The site on this Trichomonas vaginalis phytocystatin-like peptidase inhibitor posed a problem of mixed chemistry. A binder had to cover greasy side chains, supply partners for polar groups that would lose their water, and accommodate nearby acids and bases, across both β-strands and loops.

Target sequence: MSCCGGRCGCGGVKPANVDDEHVIQAFKDAVALANQKNGTNLEFVELITATQQVVSGFIFEGVVKTNDGDYKAKIWCKPGNTEKELQSFEKY

Starting nanobody (VHH): QVQLVESGGGLVRTGGSLRLSCAASGSILYSSLLKWYRQAPGLQREWIATIRTRRKNEYASSVEGRFTGSRENEETVYLYLNNLEPEDTAVYYCEVISSWDLRDYWGQGTQVTVSS

Predicted complex (target, then binder):
Amino acid sequence: MSCCGGRCGCGGVKPANVDDEHVIQAFKDAVALANQKNGTNLEFVELITATQQVVSGFIFEGVVKTNDGDYKAKIWCKPGNTEKELQSFEKY
Amino acid sequence: QVQLVESGGGLVRTGGSLRLSCAASGSILYSSLLKWYRQAPGLQREWIATIRTRRKNEYASSVEGRFTGSRENEETVYLYLNNLEPEDTAVYYCEVISSWDLRDYWGQGTQVTVSS
């Protein structure tokens, strides 16, 4: 069996460490992109949890705490740190 | 099937100490924050500690300096309660939003009672 209980990610999705500075920065960027898109002024407070998936670059999905509630965000960090693309941002 | 179970509560005298544990199935503590809360009778549930993976833990001002959290392994986190006071009497809960499925899990709680 290629997938064992909750310890390995099926299809290449696995836990990301919420205290890793690059993961944190991705979600800070997700909040900033959401503000730009939605005309809001949310402030990043804490990355609560996250998953990662290796693609061309990385896709991170996670729960971020802001000054106005918790949000579930999905962001694609393209190779070479060239740009990031917010794929979803929803109230958690 | 994921569960969180708190244990280690009990009756202690003022100034006493207890060690609470939060045991997790399914390795949900792997790379995930664990938060401790408590709820005294008639009050709202209060956040008291965040047990981090690679950074310093965070504590509410009401318990800072007296309570210390640590990770034992991927399945168990401890909260050391020192210099306890009657005001610390509460049901203590742990919470995890799992980095495997992004779902919120709570334990059923463990009672701490501090007598004078």

Residues are numbered sequentially along each chain, without an antibody numbering scheme. All structures and binding effects described here came from computational prediction, and none was measured in a laboratory.

In the starting model, the binder's CDR1 reached target R7, P15, V18 and I48, while its CDR2 gathered around target N17 and D19. CDR3 lay along the target strand from I48 to T51 and also met the terminal Y92. Each variant was built on the running best, initially this starting design, and compared with it.

## Variant 1: I97L

Binding was evaluated for I97L, which was predicted to hurt it. In CDR3, I97 had packed against target I48, T49 and Y92 and made a backbone hydrogen bond to T49. With leucine, the model could not place the binder reliably. The two side chains are equal in size and similarly greasy, so the loss probably reflected shape: isoleucine branches closer to the backbone and favors an extended chain.

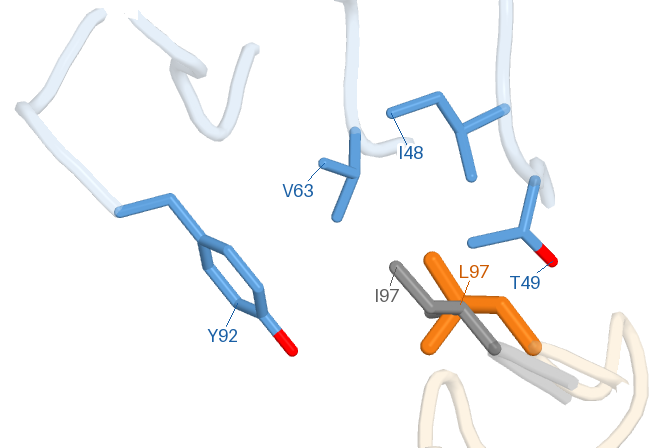
I97L beside target I48, T49, V63 and Y92, with the old side chain in gray, the new one in orange and target residues in blue. These views use one predicted model apiece and draw its polar contacts as dashes; the description keeps to bonds found in a majority of the models.

## Variant 2: I97S/W100L/L102T

For I97S/W100L/L102T, predicted affinity diminished versus the running best. Besides the contacts of I97, CDR3 had laid W100 on target R7, C8 and P15, and L102 on target T49 to T51, E61 and G62. No dependable binding arrangement remained. All three substitutions removed nonpolar surface, a plausible cost, though their shares could not be separated.

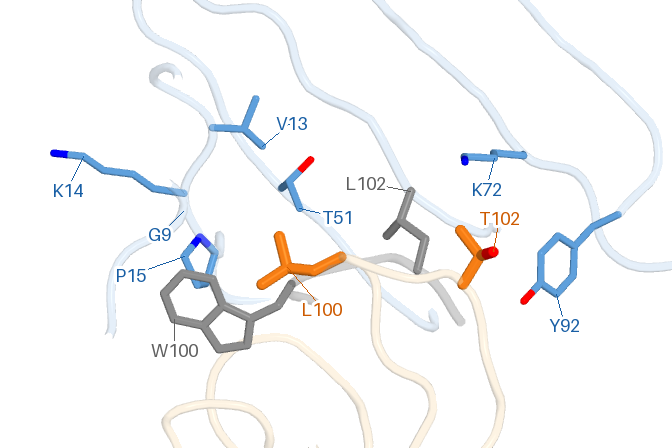
L102T and W100L with target residues including P15, T51, K72 and Y92.

## Variant 3: I97M/S98Y

The computed binding call for I97M/S98Y was a loss. Binder I97 and S98 had both made backbone hydrogen bonds to target T49, and the variant's position on the target was uncertain. A flexible methionine or a bulky tyrosine might have disturbed this close approach of the chains.

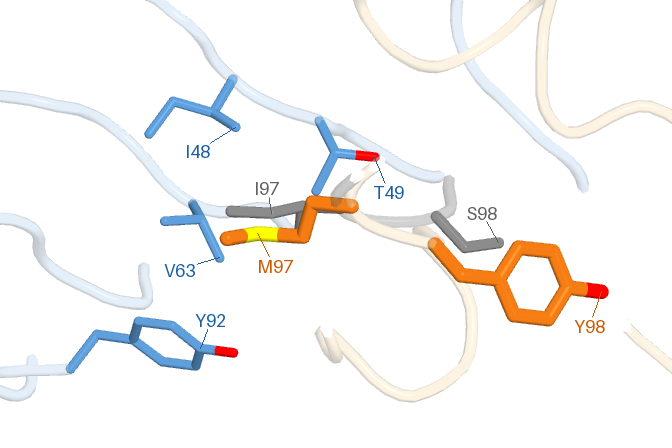
I97M and S98Y near target I48, T49, V63 and Y92.

## Variant 4: R55Y/I97F

When R55Y/I97F was modelled, it hurt binding badly, and no trustworthy complex emerged. In CDR2, R55 had rested against target D19, and tyrosine removed a positive charge beside that acid. Phenylalanine put a broad ring where I97 had fitted against target I48, T49 and Y92. Either could have been responsible.

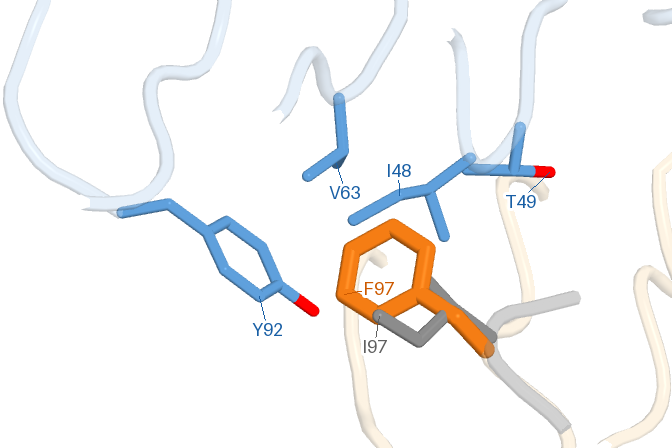
I97F, laid onto the earlier design's pose, with target I48, T49, V63 and Y92.

## Variant 5: S32G/L33R/L102V

With S32G/L33R/L102V, expected affinity fell far below the running best. In CDR1, S32 had only grazed target T49, but L33 had covered target V18 and I48, a greasy patch that seems a poor home for arginine's charge. Valine also shortened the reach of binder position 102 across the strands. The model found no convincing placement, and no single substitution could be blamed.

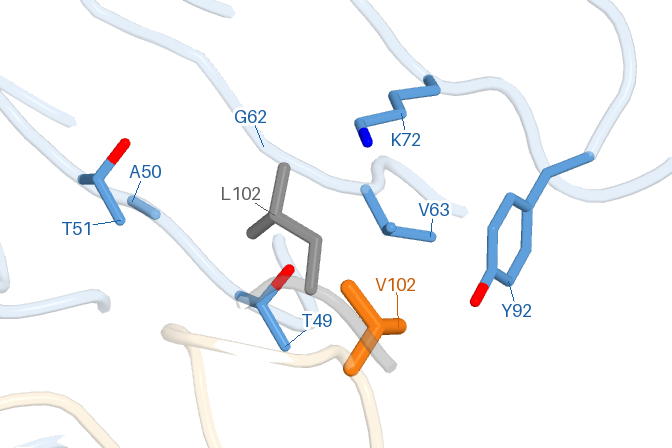
L102V among target residues including T49, T51, G62, K72 and Y92.

## Variant 6: D104N

The predicted call for D104N was a large loss. This CDR3 aspartate had scarcely brushed target Y92, yet with the neutral amide the binder had no reliable position. The contacts did not explain this. The charge may have mattered indirectly, perhaps by supporting the shape of CDR3.

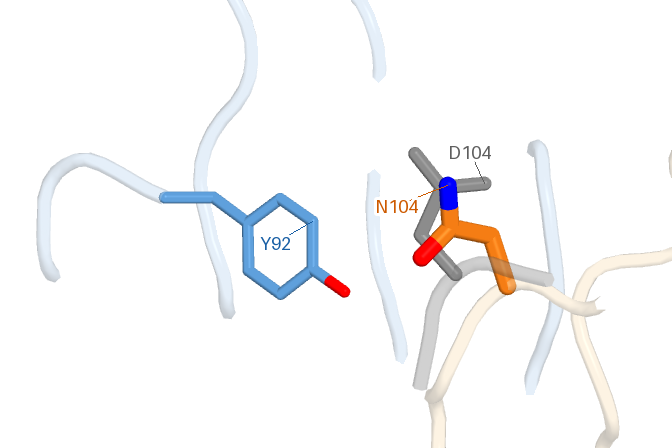
D104N next to target Y92.

## Variant 7: S27N/T53Y

S27N/T53Y neither helped nor hurt predicted binding. In CDR1, S27 had packed on and hydrogen-bonded to target R7, whereas N27 had no lasting contact. In CDR2, Y53 gave up threonine's side-chain hydrogen bonds to target N17 and D19, but leaned on N17 and kept the backbone bond to D19.

The salt bridge from binder R52 to target D19 and the backbone bond from binder I97 to target T49 also disappeared. New packing by binder Y30 and S31 along target P15 to N17 may have compensated. The variant was not kept.

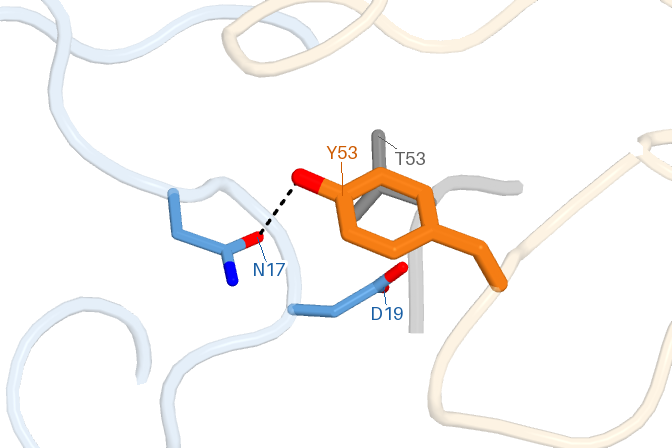
T53Y beside target N17 and D19.

## Variant 8: S27D

S27D retained the predicted affinity of the running best. An aspartate might have paired with target R7, but it formed no persistent contact, and binder S98 and L102 lost contacts with target T49. With the previous variant, this suggested that the serine's bond to R7 was dispensable. The starting design remained the running best.

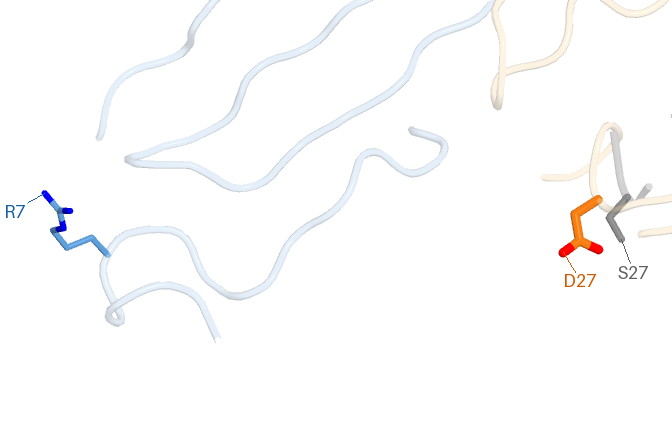
S27D and target R7.

## Variant 9: S31T/S32N

The modelled call for S31T/S32N was a gain. Both CDR1 serines had been marginal, S31 near target P15 to V18 and S32 near target T49. The binder shifted, leaving T31 loosely beside target I48 and T49. N32 hydrogen-bonded to the backbone of target L47 and paired backbone to backbone with target I48.

Binder R54 gained a salt bridge to target D19, and binder I97 reached target V63. In exchange, binder L33 left target V18, and binder K35 and R52 lost their salt bridges to target E46 and D19, respectively. Satisfying the strand's exposed backbone may have outweighed these losses, although neither substitution was tested alone. Both entered the running best.

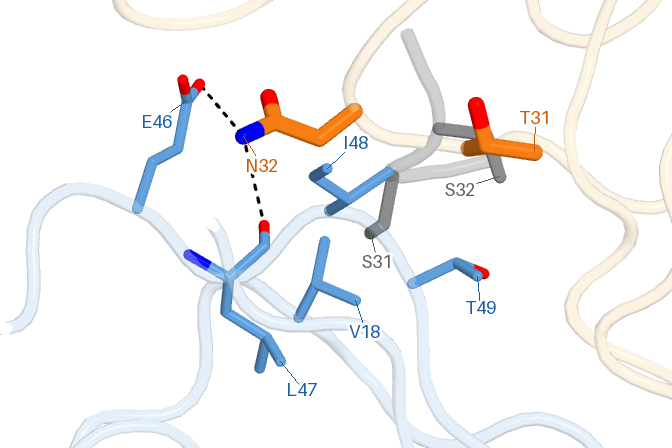
S32N and S31T with target V18 and E46 to T49, the old binder laid onto the new pose.

## Variant 10: L33F/R54Y

Evaluation of L33F/R54Y predicted severe harm to binding. Binder L33 had packed on target I48, and binder R54 had formed a salt bridge with target D19. With aromatic rings at both positions, the model could not settle on a complex. Crowding was one possible cause, but the pair did not reveal where.

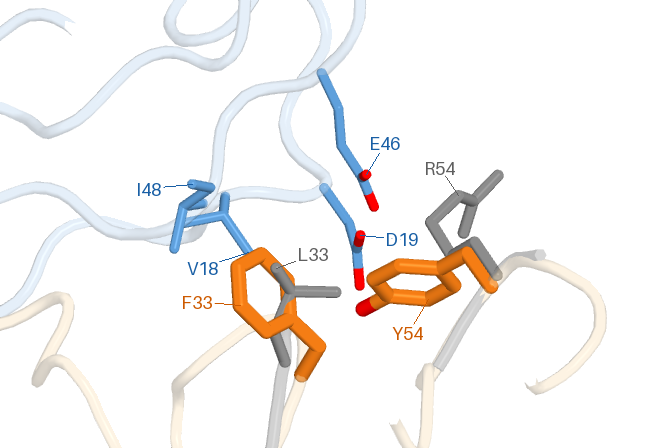
L33F and R54Y, laid onto the earlier design's pose, with target V18, D19, E46 and I48.

## Variant 11: L29F/S99Y

Under L29F/S99Y, computed affinity dropped steeply from the running best, and the binder's placement became doubtful. L29 in CDR1 had made no regular contact. S99 in CDR3 had packed on target P15 and bonded to target T49 through both backbone and side chain. That close fit made the tyrosine the likelier culprit, though it was not isolated.

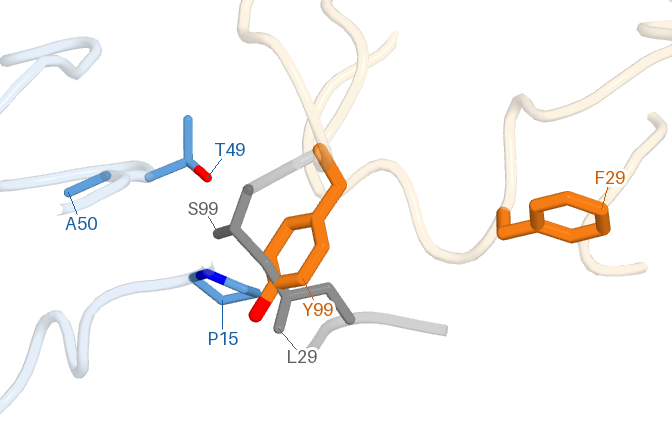
S99Y and L29F with target P15, T49 and A50.

## Variant 12: L29Y/W100T/D104E

The predicted call for L29Y/W100T/D104E was no change. Binder position 29 still stayed clear of the target. W100 had covered target K14 and P15, whereas T100 merely skimmed target T51. E104 kept the negative charge and made a backbone hydrogen bond to target Y92, while binder N32 gained packing on target V18. The tryptophan thus seemed replaceable, at least in this combination. None of these substitutions was carried forward.

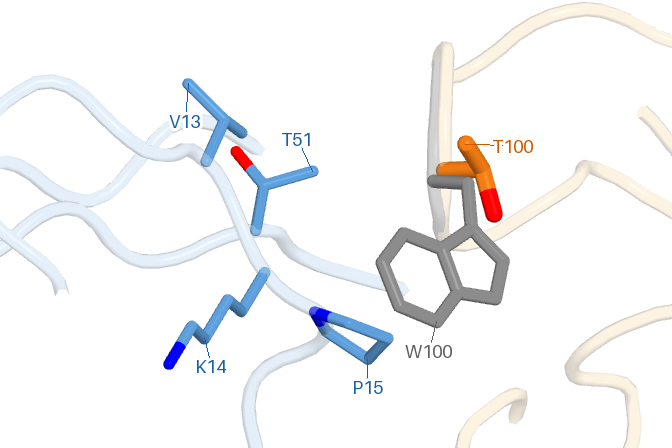
W100T near target V13, K14, P15 and T51.

## Variant 13: S99H

Assessed alone, S99H was predicted to hurt binding greatly. Serine had fitted against target P15 while hydrogen-bonding to target T49, and histidine left no credible complex. Histidine can also form hydrogen bonds, so its bulk or geometry was the more likely problem, consistent with the earlier tyrosine at this position.

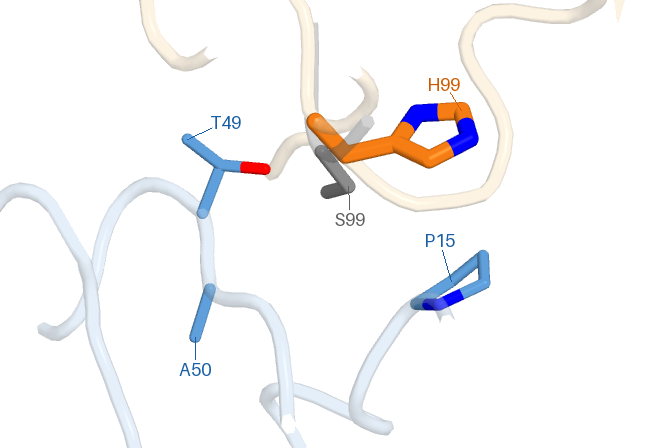
S99H beside target P15, T49 and A50.

## Variant 14: I97L

For I97L, now on the S31T/S32N background, modelled affinity diminished sharply versus the running best. Here I97 had packed on target T49, V63 and Y92, and leucine again prevented a reliable placement. The same direction of effect in two binding arrangements strengthened the inference that this spot favored isoleucine's shape.

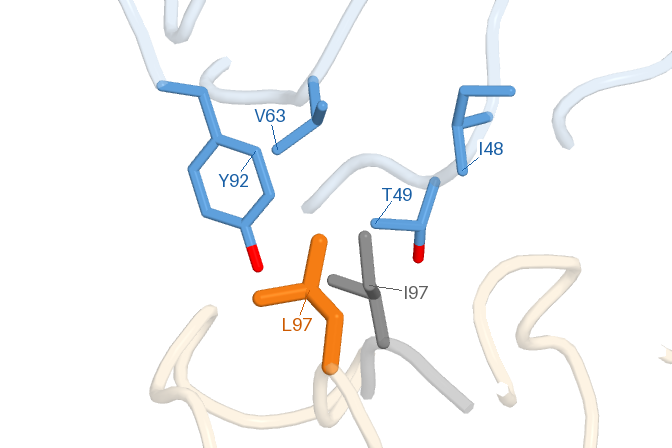
I97L with target I48, T49, V63 and Y92.

## Variant 15: L29F/L33R/I97A

The computed call for L29F/L33R/I97A was a loss. Binder F29 remained out of steady contact. R33 kept leucine's packing on target I48 and added a salt bridge to target D70, while A97 gave up isoleucine's packing and only grazed target I48 and T49.

Binder N32 also gained contact with target E46, and binder T53 a hydrogen bond to target D19. The new interactions apparently could not repay the cost of shrinking position 97, of bringing charge to position 33, or of both.

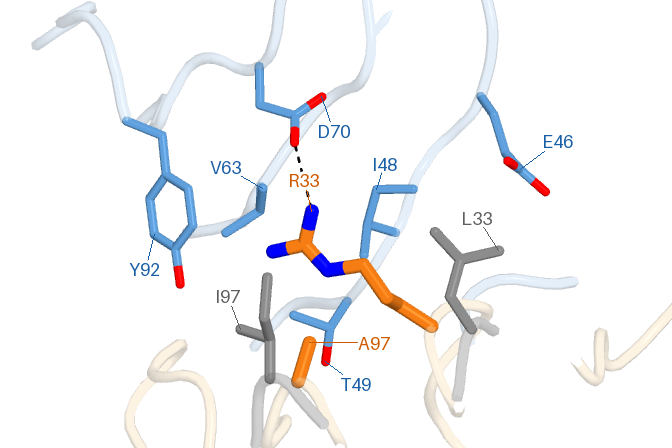
L33R and I97A with target residues including I48, T49, V63, D70 and Y92.

## Variant 16: R54T/R55K/L102F

R54T/R55K/L102F helped binding in the prediction, and the binder shifted again. T54 traded arginine's salt bridge with target D19 for a backbone hydrogen bond to it. R55 had hovered near target V45 and E46, whereas K55 packed on target D19, bonded to it through the backbone and formed a salt bridge with target E21.

F102 kept most of leucine's contacts, lying over target T49, T51, E61, G62 and K72 with a backbone bond to target Y92. A flat ring plausibly suited the space above a glycine. Binder T31 now packed along target P15 to N17, while binder S99 and W100 lost contact with target P15 and K14, respectively. Credit could not be divided, and all three substitutions joined the running best.

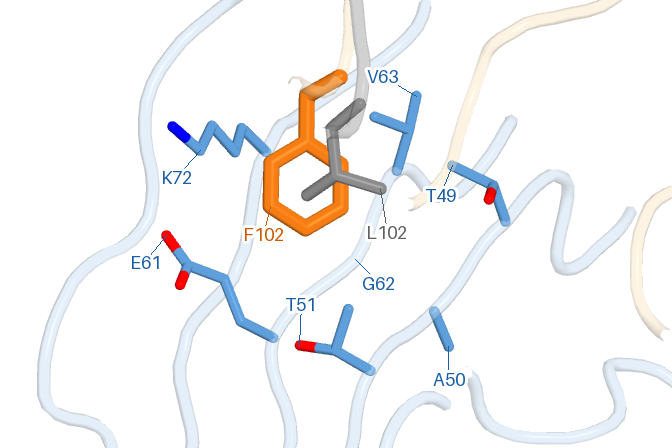
L102F with target T49, A50, T51, E61, G62, V63 and K72.

## Variant 17: T31Q

With T31Q, predicted affinity improved greatly over the running best. Threonine had packed on target P15, A16 and N17 and paired its backbone with that of target V18. Glutamine kept the pairing and the contacts with A16 and N17, and added a hydrogen bond to the N17 backbone. Binder Y30 took over the packing on P15. The longer side chain probably let an amide reach a loop backbone group that threonine could not. This substitution was kept.

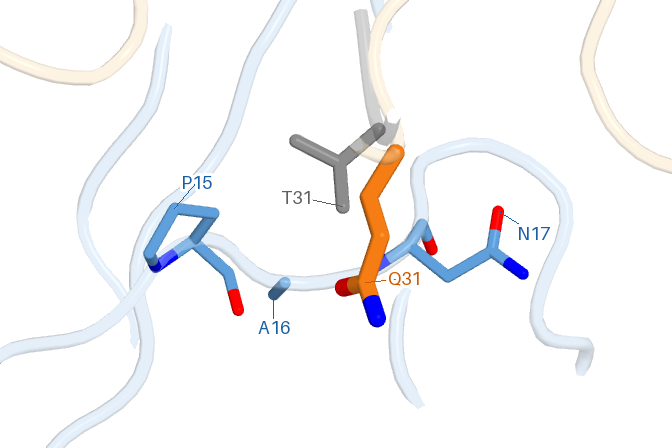
T31Q against target P15, A16 and N17.

## Variant 18: L33V/T53H/K55S

The expected binding call for L33V/T53H/K55S was a loss. Binder L33 had spanned target V18, E46 and I48, but valine reached only V18. H53 kept the backbone bond to target D19 while losing threonine's side-chain bonds to target N17 and D19. S55 preserved lysine's D19 contacts and added a hydrogen bond, though without the positive charge, and binder R52 gained a bond to the backbone of target L47.

Since position 53 had earlier lost those side-chain bonds without net harm, the reduced packing at 33 was a reasonable but unproven suspect. The running best stood.

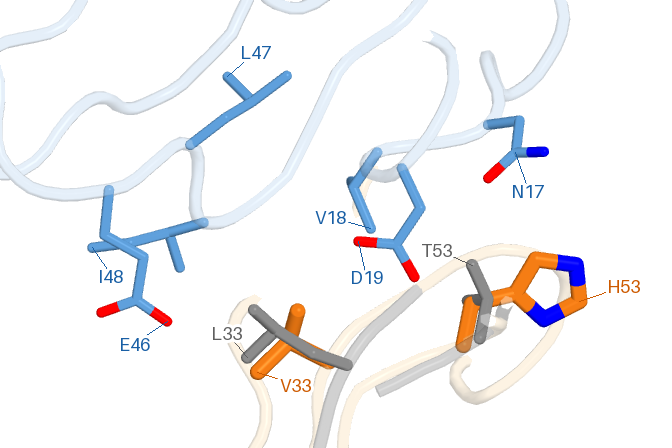
L33V and T53H with target N17 to D19 and E46 to I48.

## What the predictions favored

The best design overall was variant 17, carrying S31Q/S32N/R54T/R55K/L102F relative to the start. Its interface was modelled with confidence, and it was predicted to bind far better than the starting nanobody.

Final sequence: QVQLVESGGGLVRTGGSLRLSCAASGSILYQNLLKWYRQAPGLQREWIATIRTTKKNEYASSVEGRFTGSRENEETVYLYLNNLEPEDTAVYYCEVISSWDFRDYWGQGTQVTVSS

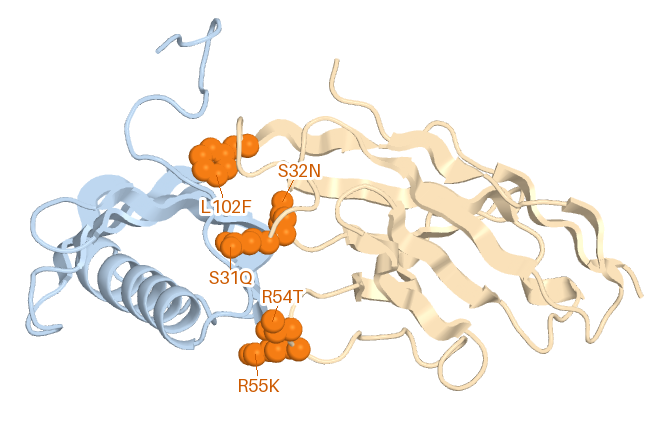
The whole final complex, with the target in pale blue, the binder in pale orange and side chains that differ from the start as orange spheres.

Along the target loop from P15 to D19, the predictions favored polar partners, most clearly glutamine at binder position 31. Binder T53, T54 and K55 held target D19 through backbone bonds, while binder R52 formed salt bridges with target D19 and E46, and binder K35 with E46.

Against the target strands, they favored closely fitted side chains: isoleucine at binder position 97, a small serine at 99 and leucine at 33. Asparagine at 32, which ended up bonded to target T49, and phenylalanine at 102 also belonged to the preferred design, though each arrived with other substitutions. Binder positions 27 and 100 appeared more forgiving.

The predictions argued against reshaping binder I97, putting rings at 99, neutralizing the acid at 104 and, less certainly, replacing L33 or shrinking 102. A new salt bridge did not guarantee a predicted gain, and the gains that did appear came with new hydrogen bonds involving backbone atoms.